A surface built largely from alanines gives a binder little polar chemistry to recognize, so much of the fit has to come from shape. The UPF0102 protein DCQ32_11180 from Cyanobacteriota poses this problem with an alanine-rich helix, bordered by nonpolar strand residues and charged loops. The binder is a nanobody, and both chains are numbered sequentially as shown. All structures and binding effects here are a model's plausible estimates, and none has been measured.

Target sequence: MAGLTGAAGEAWVAQYLEAQGWHILARRWRTREAEVDLIAQQNQILIFVEVKTRRAGNWDAGGRSSVSLRKQHQIALGAAQFLAQHPTYIHHNCRFDVAIVAAQGSTFRLTEYLANAFDSGWG

Starting nanobody: QVQLQESGGGLVQPGGSLRLSCAASGSIKNILLEGWYRQAPGKQREQVATITKSGTTNYADSVKGRFTISRDNAKNTVYLQMNSLKPEDTAVYYCNAMTLSGRLTISKSWGQGTQVTVSS

Here is the predicted structure of the unmutated complex.
């Protein structure tokens, strides 16, 4: 059920972000080379969010490294393509976040929200 | 840091052609995306075309079929071939490179811009 659970998890995180004052600009934004789960804006900040859904009871704290360097590059490329196609946001500060949620009955629980989750290994 | 040097702009009659070039130097390994943008007086800067290192391209609807973006990987140079030029294409054209900075931000490098004027 990863596809159905993933879409529901993404929708839940979108609502969470809206409650925190973020304006959702795009969901499942795709190019030939990239997919970004959520794109949101608040003030001069533009966030690109990867949503990870975990089974209940997963205690592996190493989950923070679950976004591979290849996936990080893919998301960064998607962000660049989004900025190119939406020049209104060209001056916004870009941030890459990871939201980890666990399915809990018919809803989700936020396990972690990792702001600036991509390390500086790109440069 | 990435440095961009543009060439090829000028004055051309409607229906004519121009080829813009953009040479990149410096920290080019960090480049995610390269492209051409344009800005006409009183308008916001808009994407014209982008290209990835793998050769995937994207074009503004207004230039599809008339403009072609390409890369020479050996020279680290991006080209914009502009055919069937119209007065509406008159603008300052800017080369752009987007890189992922070590502070988890998208950094943008811009050329100085080159004027393209299409008039009779």
């Amino acid at each position: 059920m990863a596809g159905l659970t993933g879409a529901a998890g993404e929708a839940w995180v979108a609502q969470y972000l809206e409650a925190q004052g973020w304006h959702i600009l795009a969901r499942r934004w795709r190019t030939r080379e990239a997919e970004v789960d959520l794109i949101a804006q608040q003030n001069q900040i533009l966030i690109f969010v990867e949503v990870k859904t975990r089974r209940a009871g997963n205690w592996d704290a190493g989950g923070r490294s679950s976004v591979s360097l290849r996936k990080q590059h893919q998301i960064a490329l998607g962000a660049a393509q989004f900025l190119a196609q939406h020049p209104t946001y060209i001056h916004h500060n870009c941030r890459f976040d990871v939201a980890i949620v666990a399915a809990q009955g018919s809803t989700f629980r936020l396990t972690e929200y990792l702001a600036n989750a991509f390390d500086s290994g790109w440069g | 840091q990435v440095q961009l040097q543009e060439s090829g702009g000028g004055l051309v009659q409607p229906g004519g052609s121009l080829r813009l070039s953009c040479a990149a130097s410096g920290s080019i390994k960090n480049i995610l995306l390269e492209g051409w943008y344009r800005q006409a007086p009183g308008k916001q800067r808009e994407q014209v075309a982008t290209i990835t290192k793998s050769g995937t391209t994207n074009y503004a609807d207004s230039v599809k079929g008339r403009f072609t973006i390409s890369r020479d990987n050996a020279k680290n140079t991006v080209y914009l071939q502009m055919n069937s030029l119209k007065p509406e294409d008159t603008a300052v054209y800017y080369c752009n490179a987007m890189t992922l900075s070590g502070r988890l931000t998208i950094s943008k490098s811009w050329g100085q811009g080159t004027q393209v004027t299409v008039s009779s």

At the outset, the binder's Leu32 and Leu33 (CDR1), Met98 and Leu100 (CDR3) and framework Tyr37 cover the target helix between His73 and Ala84. In CDR2, Thr52 and Ser54 hydrogen-bond to the target's Glu33. Further along CDR3, Leu104, Ile106 and Lys108 reach the neighboring strand and loops. Each trial alters the template, meaning the best design so far.

## Trial 1: CDR1 and CDR3

For Leu33Phe + Ile106Thr, the predicted affinity shows a steep decline from the template. The variant cannot be placed reliably, so only the old contacts guide us. Leu33 lies against the target's Ala80 and Gln81, and Ile106 against its Ala79, Leu83 and Phe96. A ring may crowd the first site, while threonine may be too small and polar for the second.

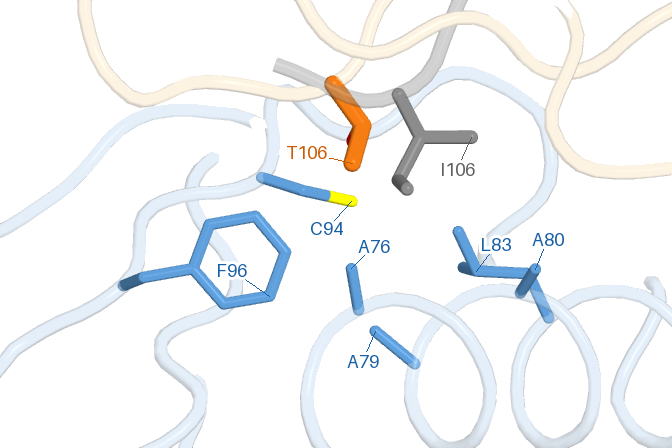
Ile106Thr near the target's Ala79, Leu83 and Phe96, with the old side chain gray, the new one orange and target residues blue. Dashes in these pictures mark polar contacts in a single prediction; the description keeps to bonds found in a majority of the models.

## Trial 2: CDR2 and CDR3

Carrying Thr52Lys + Ile106Phe, the nanobody is predicted to be a much weaker binder. No dependable arrangement emerges. Lysine complements the target's Glu33 in charge but may be too long to replace threonine's hydrogen bond, and phenylalanine adds bulk beside the target helix.

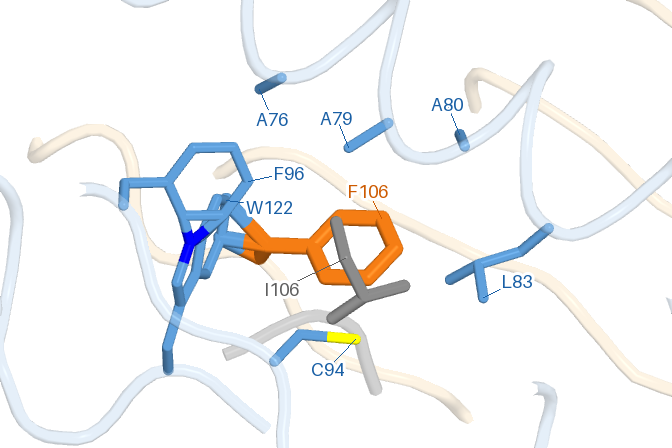
Ile106Phe among the target's Ala79, Ala80, Leu83 and Phe96.

## Trial 3: CDR1 and CDR2

With Leu32Asp + Thr52Asp + Ser54Val, the modelled hold on the target is far looser. The binding geometry is uncertain, but each change has a plausible cost. Asp32 puts charge where leucine touches the target's His73, Ala76 and Ala80. Asp52 could repel the target's Glu33, and Val54 has no hydroxyl to offer it.

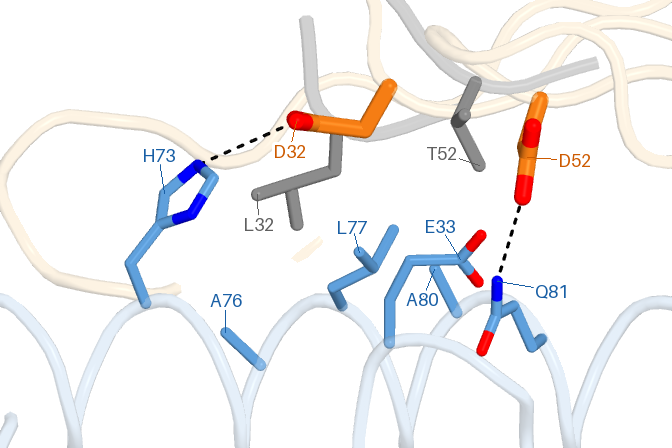
Leu32Asp + Thr52Asp with the target's Glu33, His73, Ala76 and Ala80.

## Trial 4: three leucines

Leu33Tyr + Leu100Asp + Leu104Gly gives a large predicted loss. The complex has no trustworthy structure. Tyrosine enlarges a side chain facing the helix, aspartate puts charge by the target's Ala76, and glycine removes the side chain that meets its Asn116, Phe118 and Asp119. Any of these could be responsible.

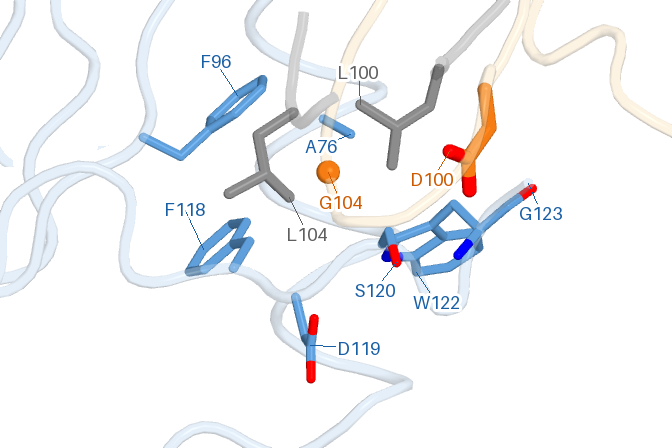
Leu104Gly + Leu100Asp laid onto the template's pose, near the target's Ala76, Phe118 and Asp119.

## Trial 5: all three CDRs

The complex bearing Leu33Ala + Ser54Ala + Leu100Asn is predicted to be much looser than the template's. Its geometry is again unresolved. The alanines presumably give up packing on the target's Ala80 and Gln81 and a hydrogen bond to its Glu33, while asparagine's amide is a poor partner for the methyl group of its Ala76.

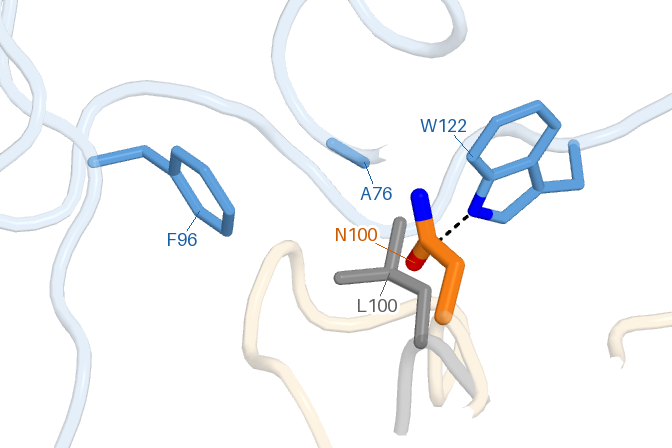
Leu100Asn beside the target's Ala76, Phe96 and Trp122.

## Trial 6: positions 28, 104 and 106

Computed affinity after Ile28Thr + Leu104Phe + Ile106Leu stands above that of the template. Position 28 in CDR1 makes no lasting contact before or after. Phe104 leaves the target's Asn116 and Asp119, keeps Phe118 and reaches Gln72, His73 and Phe96. Leu106 stays on the target's Ala79, trading Leu83 and Phe96 for Ala80 and Cys94.

The binder's Lys108 also gains a hydrogen bond to the backbone of the target's His92, though Leu32 loses some helix contact. Seating a ring among aromatic neighbors is an attractive explanation, but the changes are not separated. All three enter the template.

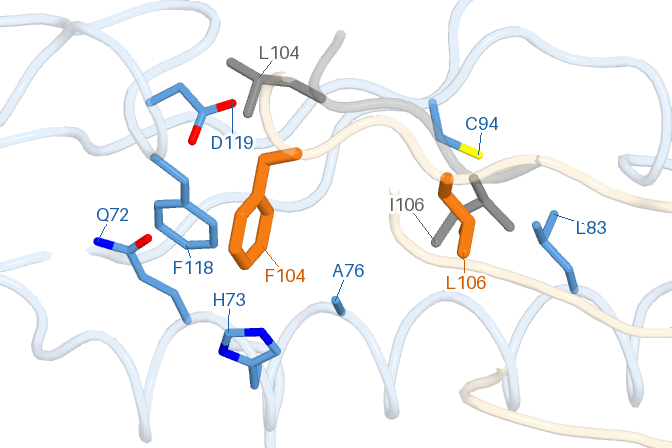
Leu104Phe + Ile106Leu with the target's Gln72, His73, Cys94 and Phe118.

## Trial 7: positions 104 and 106

For Phe104Tyr + Leu106Asn, the predicted affinity falls sharply. The binder shifts, Tyr104 finds no stable partner, and Asn106 only grazes the target's Leu83 and Ile90. The bond from Lys108 to the target's His92 disappears. Both changes bring polar groups into largely nonpolar surroundings, where shedding water probably goes unrewarded.

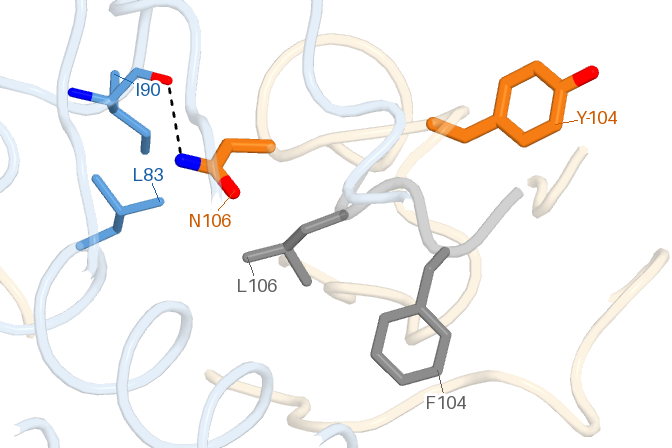
Phe104Tyr + Leu106Asn, with the old binder laid onto the new pose, near the target's Leu83 and Ile90.

## Trial 8: CDR2 and position 104

Carrying Ser54Asp + Asn58Ile + Phe104Tyr, the nanobody is expected to bind much more weakly. Asp54 replaces a hydrogen bond with a negative charge close to the target's Glu33, and the binder's Thr52 and Thr56 lose packing on that loop. Tyr104 meets the target's Phe118 and Asp119 but no longer Gln72, His73 or Phe96. Ile58 makes fuller contact with the target's Gln85, apparently too little compensation.

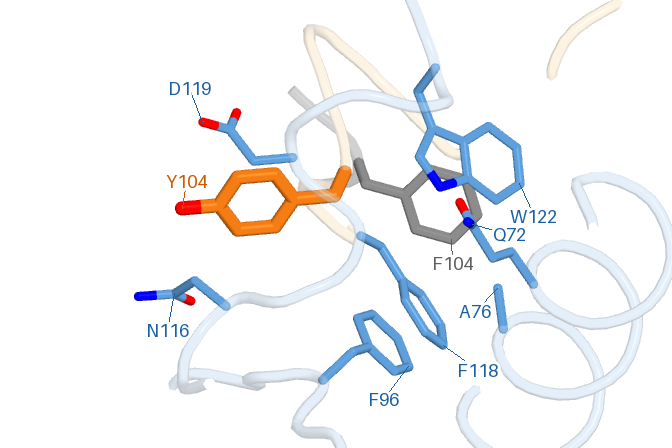
Phe104Tyr near the target's Gln72, Phe96, Phe118 and Asp119.

## Trial 9: positions 102 and 103

With Gly102Pro + Arg103Gly, the modelled hold on the target is tighter. The contacts do not explain it: position 102 stays clear of the target, and Gly103 gives up most of arginine's contact with the target's Asp119. Proline restricts the backbone while glycine permits unusual angles, so the pair may favor a useful turn in CDR3. Both are carried forward.

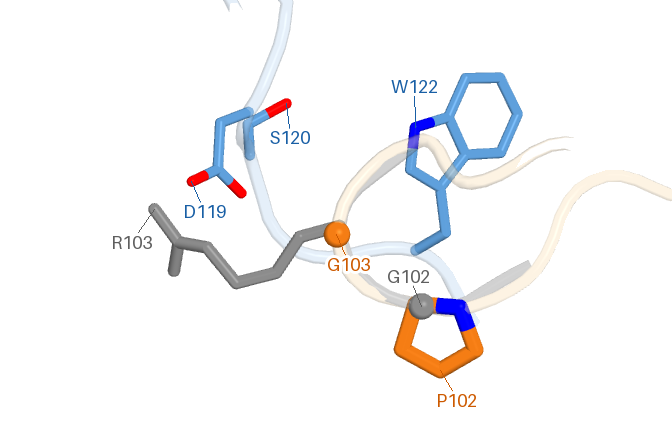
Arg103Gly + Gly102Pro near the target's Asp119, Ser120 and Trp122.

## Trial 10: positions 101 and 106

Ser101Thr + Leu106Phe gives a predicted loss. Thr101 drops serine's faint contact with the target's Trp122. Phe106 retains the target's Ala79, Ala80 and Cys94 and adds Leu83, so lost packing there is not the cause. The ring may fit with some strain, a reminder that more contact need not mean a better fit.

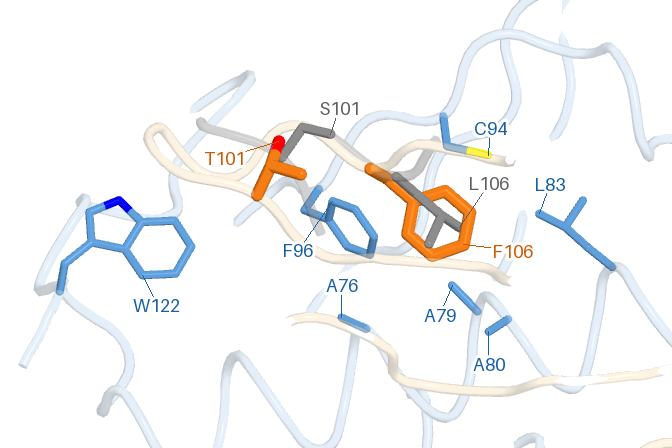
Leu106Phe + Ser101Thr with the target's Ala79, Leu83, Cys94 and Trp122.

## Trial 11: positions 54, 106 and 108

The complex bearing Ser54Ala + Leu106Gln + Lys108Arg is predicted to be far looser. Ala54 cannot hydrogen-bond to the target's Glu33, Gln106 leaves its Ala79 and Ala80, and Arg108 bonds to the backbone of its Ile90 but not His92. The binder moves, pulling framework Tyr37 and Gln47 off the target's Ala84. As with threonine and asparagine, polarity at 106 is a likely contributor.

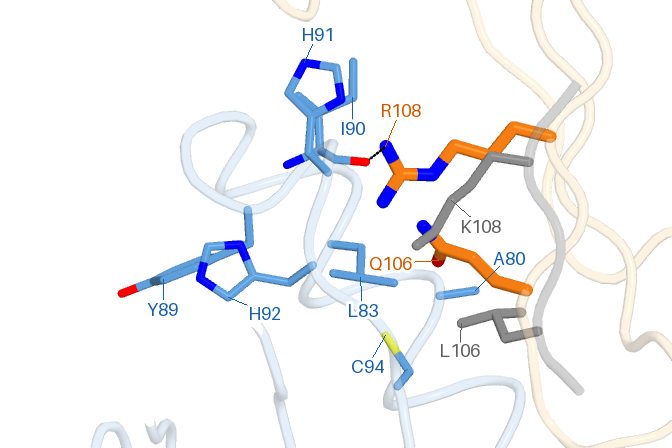
Lys108Arg + Leu106Gln near the target's Ala80, Leu83, Ile90 and His92.

## Trial 12: positions 33 and 104

Computed affinity after Leu33Pro + Phe104Ile stands far below that of the template. No credible placement is found. Proline may distort CDR1 where leucine meets the target's Ala80 and Gln81. Isoleucine, short and branched near the backbone, may fail to span the space that Phe104 now fills between the target's Gln72, Ala76, Phe96, Phe118 and Trp122.

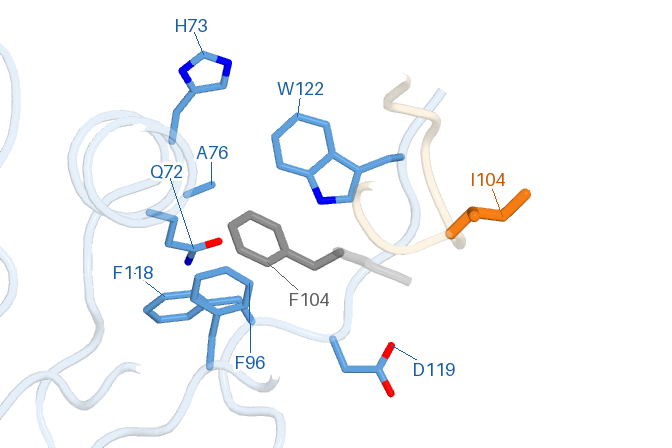
Phe104Ile laid onto the template's pose, among the target's Gln72, Phe96 and Phe118.

## Trial 13: two glutamines

For Thr56Gln + Lys108Gln, the predicted affinity shows no real departure from the template. Gln56 rests against the target's Arg32 and Glu33, as threonine does. Gln108 keeps the backbone bond to the target's Ile90 and packs against that residue, while losing the bond to His92. A neutral donor thus seems adequate at 108. The template is retained.

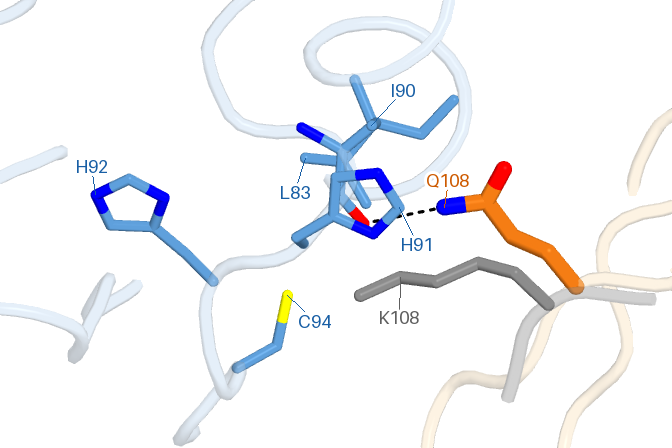
Lys108Gln beside the target's Ile90, His91 and His92.

## Trial 14: positions 101 and 104

Carrying Ser101Glu + Phe104Met, the nanobody is expected to bind about as well as the template. Glu101, like serine, only brushes the target's Trp122. Met104 keeps the target's Gln72, Ala76, Phe96 and Phe118 and exchanges Trp122 for Ile75. A long, flexible nonpolar chain can apparently stand in for the ring. Neither change is adopted here.

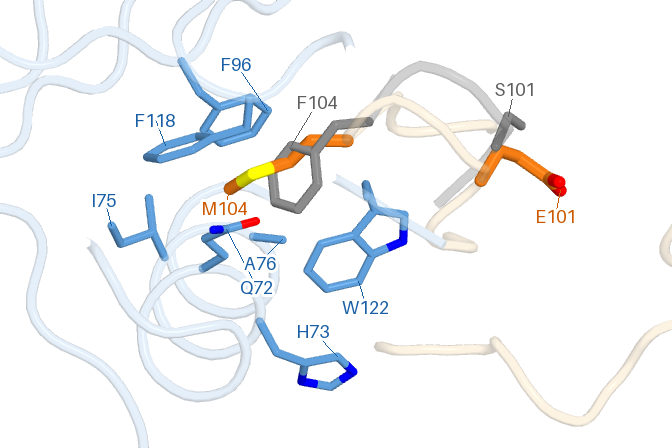
Phe104Met + Ser101Glu with the target's Gln72, Ile75, Phe96 and Trp122.

## Trial 15: positions 103, 104 and 108

With Gly103Tyr + Phe104Leu + Lys108Arg, the modelled hold is looser. Tyr103 scarcely reaches the target's Ser120 and sacrifices glycine's backbone freedom. Leu104 keeps the target's Gln72, Phe118 and Trp122 but loses Ala76 and Phe96, suggesting that it underfills the site. Arg108 adds a backbone bond to the target's Tyr89, without rescuing the combination.

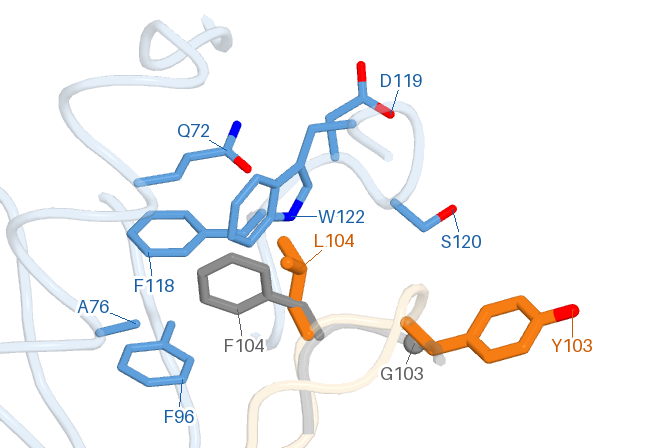
Phe104Leu + Gly103Tyr near the target's Ala76, Phe96, Phe118 and Ser120.

## Trial 16: positions 52 and 101

Thr52Ser + Ser101Glu gives a predicted gain. Ser52 keeps the hydrogen bond to the target's Glu33 without threonine's packing, and Glu101 has no persistent contact. The additions lie elsewhere: the binder's Tyr37 and Met98 reach the target's Ile90, and Gln47 meets its Gln85. Removing a methyl group may let the binder settle differently, although glutamate could also contribute. Both changes join the template.

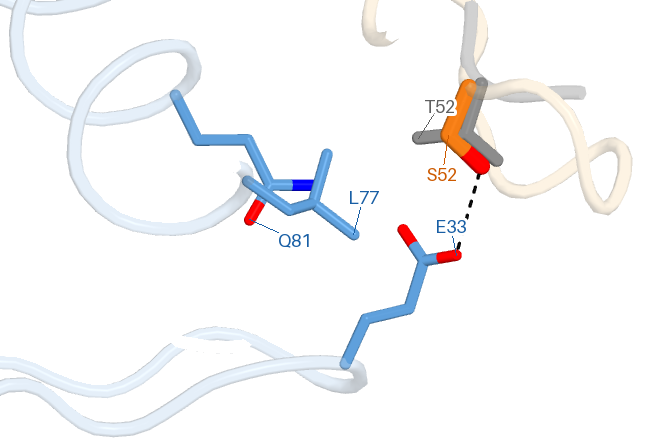
Thr52Ser with the target's Glu33, Leu77 and Gln81.

## Trial 17: positions 32 and 100

The complex bearing Leu32Thr + Leu100Ile is predicted to be looser than the template's. Thr32 keeps the target's Leu77 but loses His73 and Ala76. Ile100 holds the target's Ala76 and adds Trp122, and Thr56 gains a bond to its Glu33. However, the binder's Met98 slips off Ala84 and Ile90. Thinner coverage of the helix probably outweighs the additions.

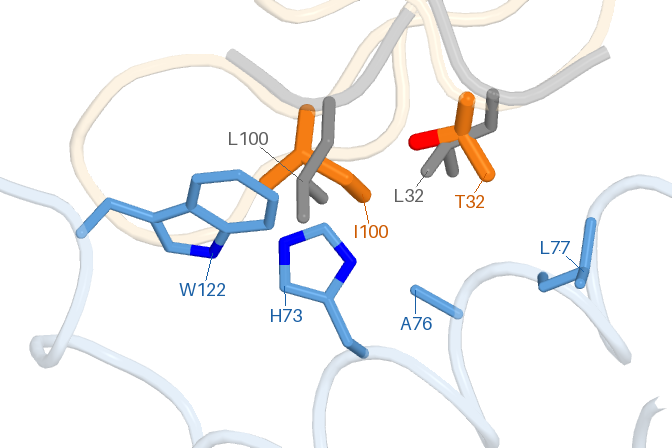
Leu32Thr + Leu100Ile near the target's His73, Ala76, Leu77 and Trp122.

## Trial 18: positions 32, 54 and 104

Computed affinity after Leu32Phe + Ser54Thr + Phe104Leu stands far below that of the template. The model offers no reliable complex. Leucine at 104 is compatible with a defined interface in earlier designs, so suspicion also falls on a ring crowding the target's His73, Ala76 and Leu77, or an added methyl group beside its Glu33.

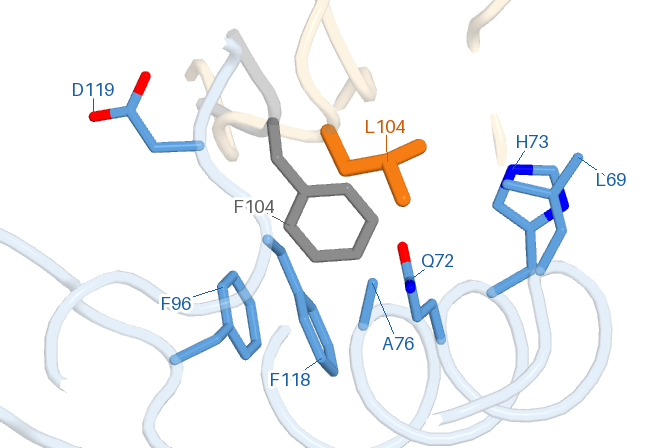
Phe104Leu among the target's Gln72, Ala76, Phe96 and Phe118.

## What the predictions favor

The best design is that of trial 16, combining Ile28Thr + Thr52Ser + Ser101Glu + Gly102Pro + Arg103Gly + Leu104Phe + Ile106Leu. Its interface is modelled with confidence, and its predicted binding is far stronger than at the start.

Best design: QVQLQESGGGLVQPGGSLRLSCAASGSTKNILLEGWYRQAPGKQREQVATISKSGTTNYADSVKGRFTISRDNAKNTVYLQMNSLKPEDTAVYYCNAMTLEPGFTLSKSWGQGTQVTVSS

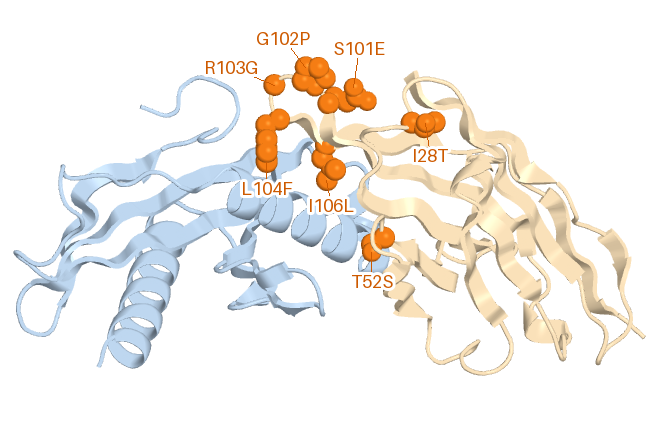
The whole final complex, with the target pale blue, the binder pale orange and side chains that differ from the start as orange spheres.

The predictions favor covering the target helix with medium-sized nonpolar side chains: leucines at binder positions 32, 33, 100 and 106, supported by Met98 and framework Tyr37. Position 104 suits phenylalanine, or methionine, reaching the target's Phe96 and Phe118, with Pro102 and Gly103 perhaps shaping the approach. At the polar edges, small hydroxyl side chains at 52 and 54 suit the target's Glu33, and a donor such as lysine or glutamine at 108 suits the backbone of its Ile90.

Because every change is tested in combination, the warnings are inferences. The predictions argue against polar or charged groups at 32, 100 and 106, aromatic bulk at 32, 33 and 106, alanine or proline at 33, tyrosine or shorter side chains at 104, and negative charge beside the target's Glu33.